# Designing a nanobody against fluoroacetyl-CoA thioesterase

Target, fluoroacetyl-CoA thioesterase from Pseudomonadota: MEIAKDSTHHVDTQVTPSMTASSFATRPGEKYPTVLSTPFLVSELERVAADMLVPLLGEGKVSVGVSVAIEHLAPTPVGLNIRSHARFIGQEGKLYWFEVWSEDPAGSIGRGKHARAIVDLSAIETRAASRSSSTTQ

Starting nanobody: QVQLVESGGGLVQPGGSLRLSCVDSRSSTNYFLSNWYRQAPGKERELVAALLESNLTLYADSVKGRFTISRDNAKNTVYLQMRDLKPEDTAVYYCNLGDNGGRTGSPWGQGTQVTVSS

This is the structural model for those sequences.
């Protein structure tokens, strides 16, 4: 099973208060606007690309993000829907490359490129655990 | 817990057609991935068709051009239209409403038997 080059997918999400930049203002003196945060926009762009890889996953496999390069170009208020898109642009070695973008009802809010790799879930978690043991020196 | 009911299987001659249905009898959920799997005797269960929420479809090479996955959200039903059936398509067919892989957590239904023979 393969993804054809230029295949597209999208995901719709309504912006909630927990998705806003102001929700990250947790330390004294921090103040951020009450609009869709860049980290949440990035998470939606990763999600839409990851969705396209799900049918390719064998048993015990997952995809993980390797590269994220996006511009966040417009602020979206709570209550509006955003639509996040991915287009598969090709595979470079083990990396699946996507063009990604998002819009709200007023137009484009972000765009960029994203790369994901397919890995063994147990292997990636074991590699993560080994980083804890390497810090005990 | 999801309750999935597959139907539409049967005995058919080579070159024949069948349409399988998968109904979720529980309240509608907005699944981002709908799948059909099959399992032939003595073999592992394999994914044959996937339908993403935006209507992107993917197919196993062995069924590409012959099978079509679709969804009717009003009926909460996922279909697999099978054409030009071959003896190699003989299997129990299962649907699965996927989270990230159609391989996590969802209970399998009983499936529906498809038998292709003369």
């Amino acid at each position: 099973m393969e993804i054809a080059k230029d295949s597209t997918h999208h995901v719709d999400t309504q912006v909630t208060p927990s998705m806003t930049a102001s929700s990250f203002a947790t330390r004294p003196g921090e103040k951020y606007p009450t609009v869709l945060s860049t980290p949440f926009l990035v998470s939606e762009l990763e999600r839409v690309a990851a969705d396209m890889l799900v049918p390719l996953l064998g048993e015990g496999k997952v995809s993980v993000g390797v590269s994220v390069a996006i511009e966040h170009l417009a602020p979206t208020p709570v209550g509006l829907n955003i639509r996040s898109h991915a287009r598969f642009i090709g595979q470079e070695g083990k990396l699946y490359w996507f063009e990604v973008w998002s819009e709200d009802p007023a137009g484009s809010i972000g765009r960029g490129k994203h790369a994901r790799a397919i890995v063994d879930l147990s292997a990636i978690e074991t590699r993560a655990a080994s980083r804890s043991s390497s810090t005990t020196q | 817990q999801v309750q999935l009911v597959e139907s539409g299987g049967g005995l058919v001659q080579p070159g024949g057609s069948l349409r399988l249905s998968c109904v979720d009898s529980r309240s509608s959920t907005n699944y981002f991935l709908s799948n059909w799997y099959r399992q032939a005797p003595g073999k592992e269960r394999e994914l044959v068709a996937a339908l993403l929420e935006s209507n992107l479809t993917l197919y196993a090479d062995s069924v590409k051009g012959r099978f079509t996955i679709s969804r009717d959200n009003a009926k909460n039903t996922v279909y697999l239209q099978m054409r030009d059936l071959k003896p190699e398509d003989t299997a129990v067919y299962y649907c699965n409403l996927g989270d990230n892989g159609g391989r996590t957590g969802s209970p399998w239904g009983q499936g529906t038997q498809v038998t292709v023979s003369s």

The site spans the target's N-terminal loop (Met1 to Ile3), a strand (Ser7 to Val11), and the helical residues Arg47, Asp51, Met52, Val54, Pro55 and Leu56. All structures and outcomes here are computed, and none has been tested in the laboratory. Nanobody residues are numbered sequentially along the chain.

The starting design binds mainly through CDR2 in the model. Its Ala50 rests on target Pro55, Leu52 on His9, Asp51 and Met52, Leu56 on Ser7 and Met52, and Leu58 on Met1, Ile3 and Pro55. Its Ser54 hydrogen-bonds to target His9 and also touches His10. In CDR1, Phe32 meets target Asp51 and Leu33 meets Val54, while framework Leu47 lies against target Met1 and Pro55.

Every change is made in the nanobody, and each variant is compared with the baseline, meaning the best design up to that point.

## 1. L33I and S54F

With L33I in CDR1 and S54F in CDR2, predicted binding is greatly reduced. The variant has no reliable pose, so only the old contacts offer clues. Isoleucine branches closer to the backbone than leucine and may fit differently against target Val54. Phenylalanine replaces the hydroxyl that suits target His9 with a bulky ring. Either change could be responsible.

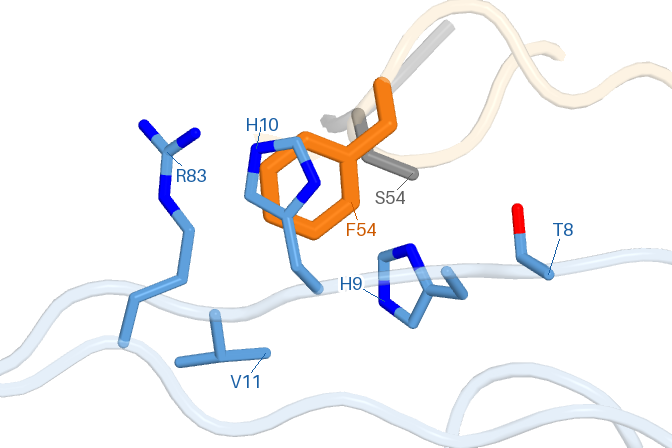
S54F laid onto the baseline pose near target His9 and His10, with the old side chain gray, the new one orange and target residues blue. These views use one predicted model apiece and draw its polar contacts as dashes; the description keeps to bonds found in a majority of the models.

## 2. L52F and G101E

Combining L52F in CDR2 with G101E in CDR3 gives a much poorer predicted binder. Leu52 sits between the target's strand and helix, touching His9, Asp51 and Met52, where a rigid ring may be hard to accommodate. Gly101 has no steady contact, though glutamate adds charge and restricts the loop. The complex is too uncertain to separate these effects.

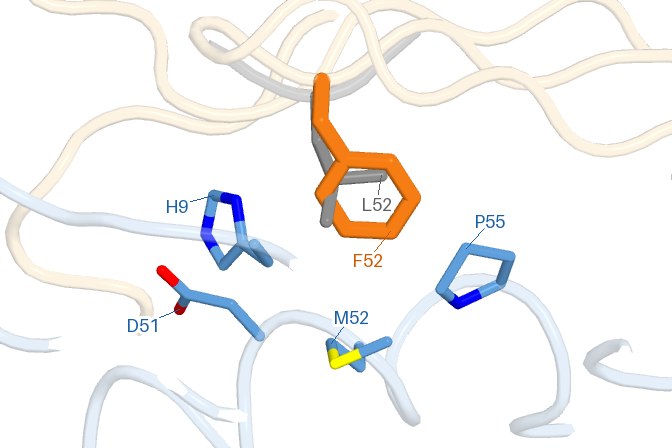
L52F beside target His9, Asp51, Met52 and Pro55.

## 3. S54K and L58I

Predicted affinity falls sharply with S54K and L58I, both in CDR2. Lysine puts a long, charged chain where a short hydroxyl meets target His9. Isoleucine keeps a hydrophobic group over target Met1, Ile3 and Pro55, but alters its shape. No dependable pose emerges, and this pair alone cannot show which change matters.

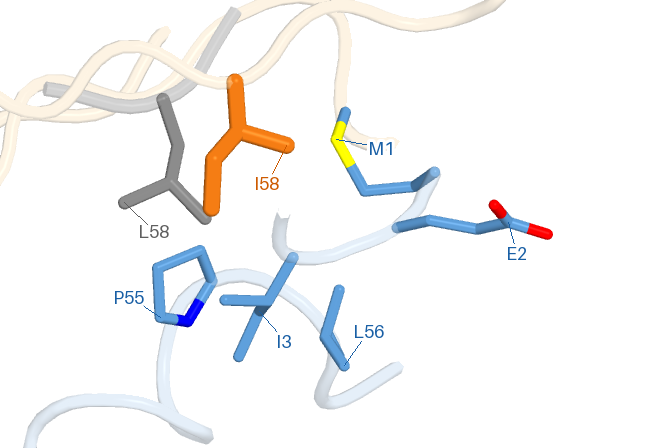
L58I beside target Met1, Ile3 and Pro55.

## 4. S54L

S54L alone is predicted to impair binding severely, and the nanobody no longer docks convincingly. Leucine cannot make serine's side-chain hydrogen bond to target His9, and it needs more room beside His10. The likely lesson is that this spot suits a small polar residue. Losing serine could therefore be enough to explain variants 1 and 3 as well.

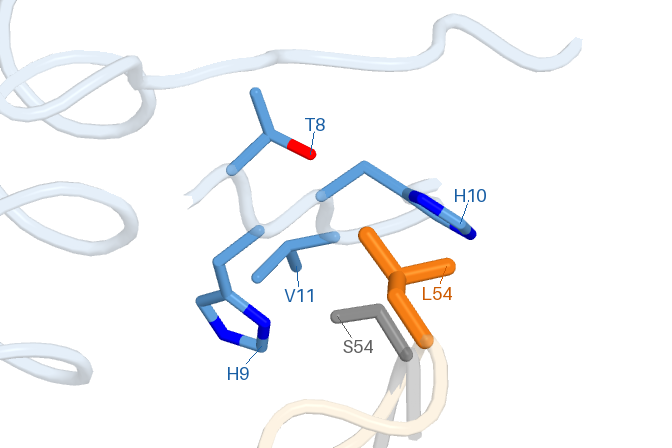
S54L laid onto the baseline pose beside target Thr8, His9, His10 and Val11.

## 5. L58Q

L58Q makes the nanobody a far poorer predicted binder. Leu58 covers a nonpolar patch formed by target Met1, Ile3 and Pro55. Glutamine is of broadly similar size, but its amide needs hydrogen-bond partners that those side chains cannot supply. The new pose is uncertain, so the mismatch in polarity is an inference from the old one.

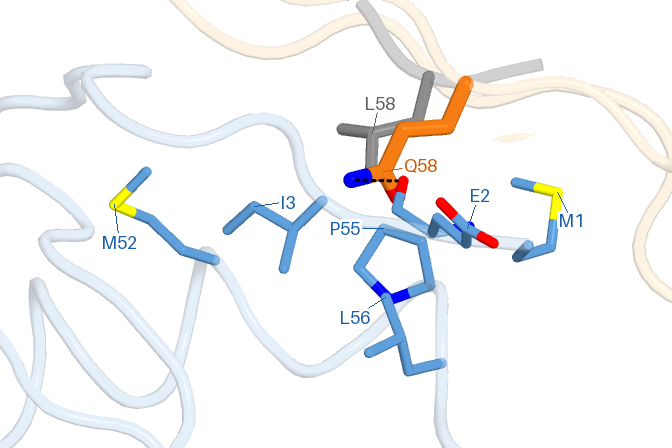
L58Q near target Met1, Ile3, Met52 and Pro55.

## 6. L52F

With L52F by itself, predicted binding is reduced, and again the placement is unreliable. Phenylalanine is hydrophobic too, which suggests that the space between target His9, Asp51 and Met52 selects for shape. The loss is smaller than in variant 2, so G101E probably adds a cost there, at least alongside Phe52.

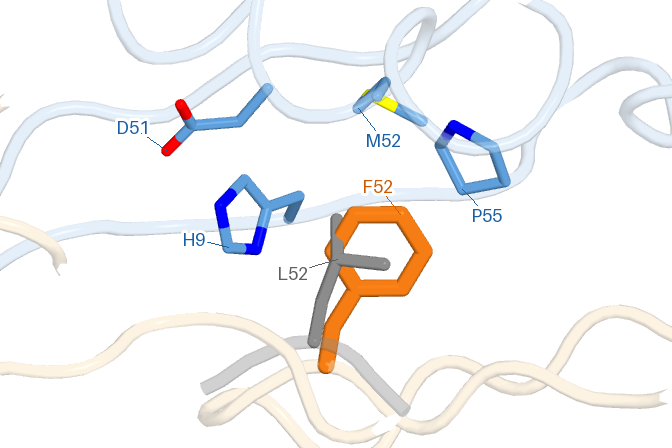
L52F among target His9, Asp51, Met52 and Pro55.

## 7. F32K

F32K in CDR1 leaves predicted binding essentially unchanged. Phe32 lies against target Asp51, whereas Lys32 makes no steady contact. A lysine might be expected to pair with that aspartate, but no lasting salt bridge appears, perhaps because target Arg47 is also nearby. The ring's contact seems dispensable here, and the baseline keeps Phe32.

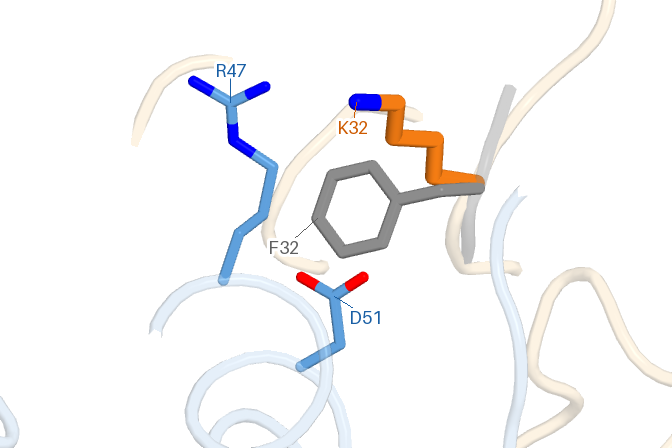
F32K near target Arg47 and Asp51.

## 8. L52I

Predicted affinity drops steeply with L52I, and no trustworthy pose remains. Isoleucine matches leucine in size and closely in hydrophobicity, but branches one carbon nearer the backbone. Taken with L52F, this suggests that leucine's particular shape is what fits against target His9, Asp51 and Met52.

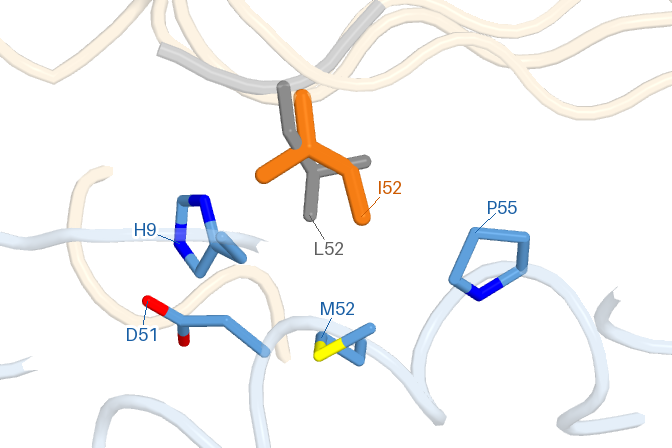
L52I beside target His9, Asp51, Met52 and Pro55.

## 9. F32K and L58I

For F32K together with L58I, predicted binding is about the same as the baseline's. Lys32 again has no steady partner. Ile58 keeps leucine's contacts with target Met1 and Pro55, while losing the one with Ile3. This patch thus seems to accept another aliphatic side chain, which points to S54K as the likelier cause of the loss in variant 3. Neither change is carried forward.

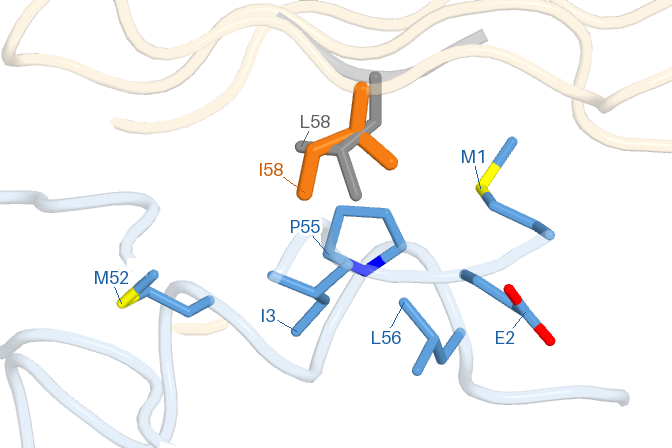
L58I near target Met1, Ile3, Met52 and Pro55.

## 10. F32L and N100S

F32L in CDR1 and N100S in CDR3 are together predicted to impair binding. Leucine removes the ring that meets target Asp51, but F32K removes it too at no evident cost. Asn100 has no steady target contact, although it might help shape its loop. With the new pose uncertain, the contacts do not explain this result.

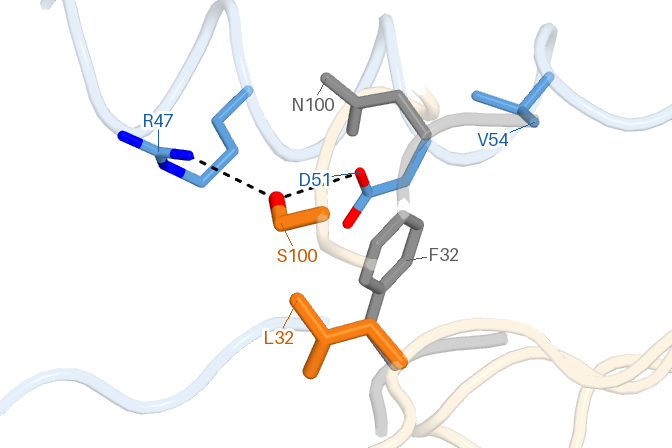
F32L and N100S, with target Arg47, Asp51 and Val54.

## 11. F32M and S54A

The variant carrying F32M and S54A is a much poorer predicted binder, with no settled pose. Methionine offers a flexible chain in place of the ring at target Asp51. Alanine is smaller than serine, so crowding at position 54 is unlikely, but it lacks the hydroxyl for target His9. Loss of that hydrogen bond would fit the earlier results, though F32M may contribute.

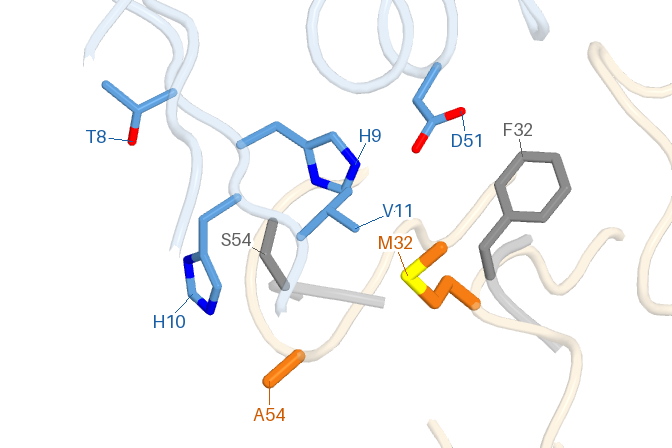
F32M and S54A laid onto the baseline pose, with target His9, His10 and Asp51.

## 12. S54W and L58F

Predicted binding is heavily reduced by S54W with L58F, and the complex cannot be modelled with confidence. Tryptophan replaces the small hydroxyl at target His9 with the largest side chain available. Phenylalanine stays nonpolar over target Met1, Ile3 and Pro55, but is wider than leucine. Since losing Ser54 could account for the whole drop, tolerance for a ring at position 58 remains open.

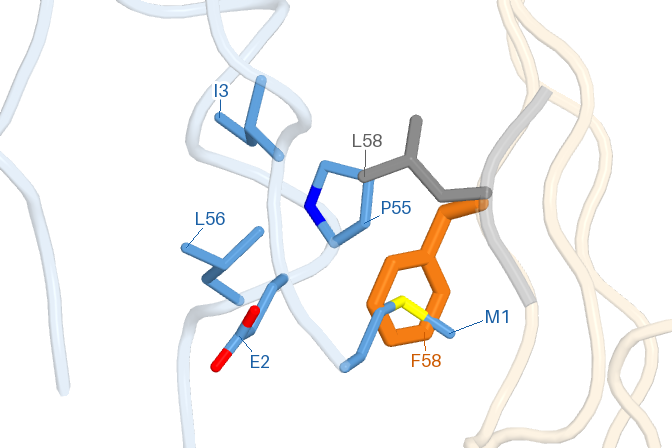
L58F laid onto the baseline pose near target Met1, Ile3 and Pro55.

## 13. T57P

With T57P in CDR2, predicted binding is improved. Neither threonine nor proline steadily touches the target, but nanobody Leu52 gains a contact with target Pro55. Position 57 lies between the nanobody's contact residues Leu56 and Leu58, and proline restricts the backbone, so it may hold this stretch in a shape that suits the site. This variant becomes the baseline.

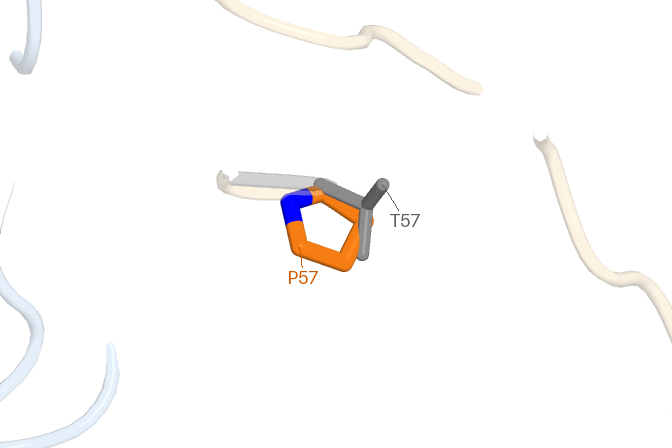
T57P, with no target residue close enough to be drawn.

## 14. G98M and S106T

Predicted affinity rises substantially when G98M and S106T, both in CDR3, are added to T57P. Neither position has a steady target contact before or after. Elsewhere, nanobody Leu33 now reaches target Pro55, Leu52 loses its contact with that proline, and Glu53 comes close to the like-charged target Asp51.

These shifts do not readily explain so large a gain. Replacing a flexible glycine and adding a branched threonine may steady CDR3 or its packing against the rest of the nanobody. Neither change is tested alone, so the credit belongs to the pair, and both enter the baseline.

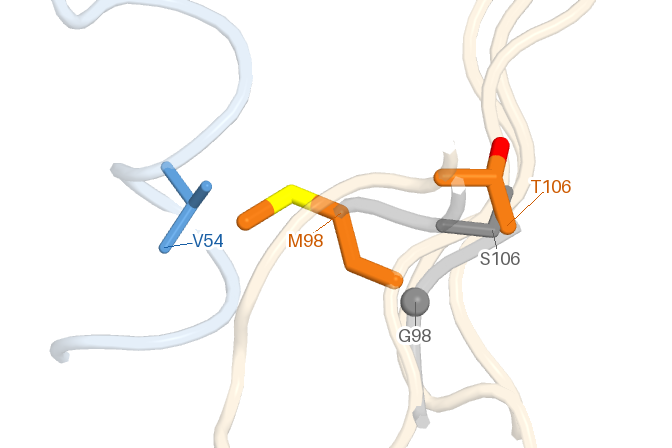
G98M and S106T, with target Val54.

## 15. T29S

T29S in CDR1 leaves predicted binding effectively unchanged. The change removes a methyl group and keeps the hydroxyl, at a position where neither residue steadily contacts the target. The baseline retains Thr29.

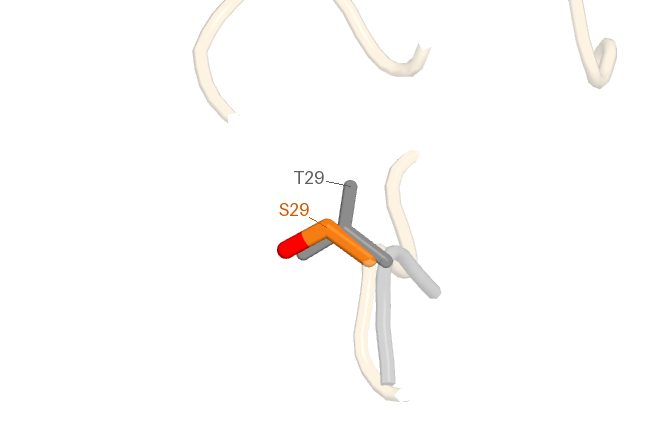
T29S, with no target residue near enough to be drawn.

## The final design

The best design is variant 14, which carries T57P, G98M and S106T and is a far better predicted binder than the start.

Final sequence: QVQLVESGGGLVQPGGSLRLSCVDSRSSTNYFLSNWYRQAPGKERELVAALLESNLPLYADSVKGRFTISRDNAKNTVYLQMRDLKPEDTAVYYCNLMDNGGRTGTPWGQGTQVTVSS

Its interface is modelled with confidence. The nanobody's Leu52 and Ser54 have their original contacts, while Phe32 and Leu33 extend to target Val54 and Pro55, respectively. Its Leu56 no longer touches target Met52, nor its Leu58 target Met1. In CDR3, Arg103 forms a salt bridge with target Asp51.

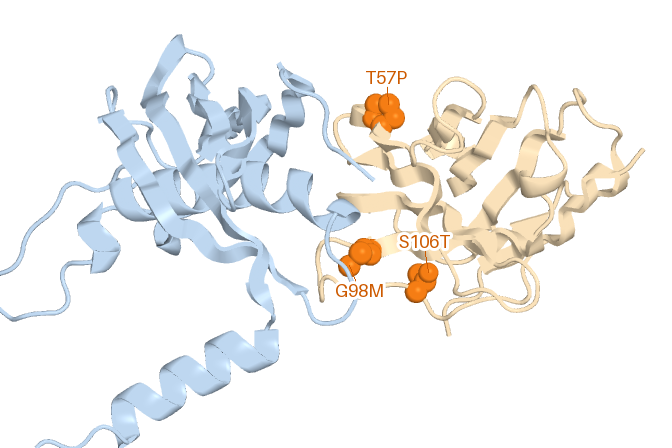
The final complex, with the target pale blue, the nanobody pale orange and the side chains that differ from the start as orange spheres.

## What this target wants from a binder

The predictions favor a CDR2 that closely fits the target's strand and helix. They favor serine at nanobody position 54, hydrogen-bonded to target His9, and leucine at 52, against target His9, Asp51 and Met52. Position 58 suits an aliphatic side chain over target Pro55 and the N-terminal loop: leucine, or isoleucine as seen alongside F32K. Nanobody Leu33, Leu47 and Ala50 complete the nonpolar cover of target Val54 and Pro55, though none is varied alone.

The predicted gains come from positions without steady target contact, Pro57 and the pair Met98 and Thr106, probably through loop shape. Like charges remain close between nanobody Glu53 and target Asp51, nanobody Asp61 and target Glu2, and nanobody Arg103 and target Arg47, and relieving them is untested.

The predictions argue against replacing Ser54, as every variant that does so fares far worse. They also disfavor phenylalanine or isoleucine at 52 and polar glutamine at 58, and show no benefit from lysine at 32 near target Asp51.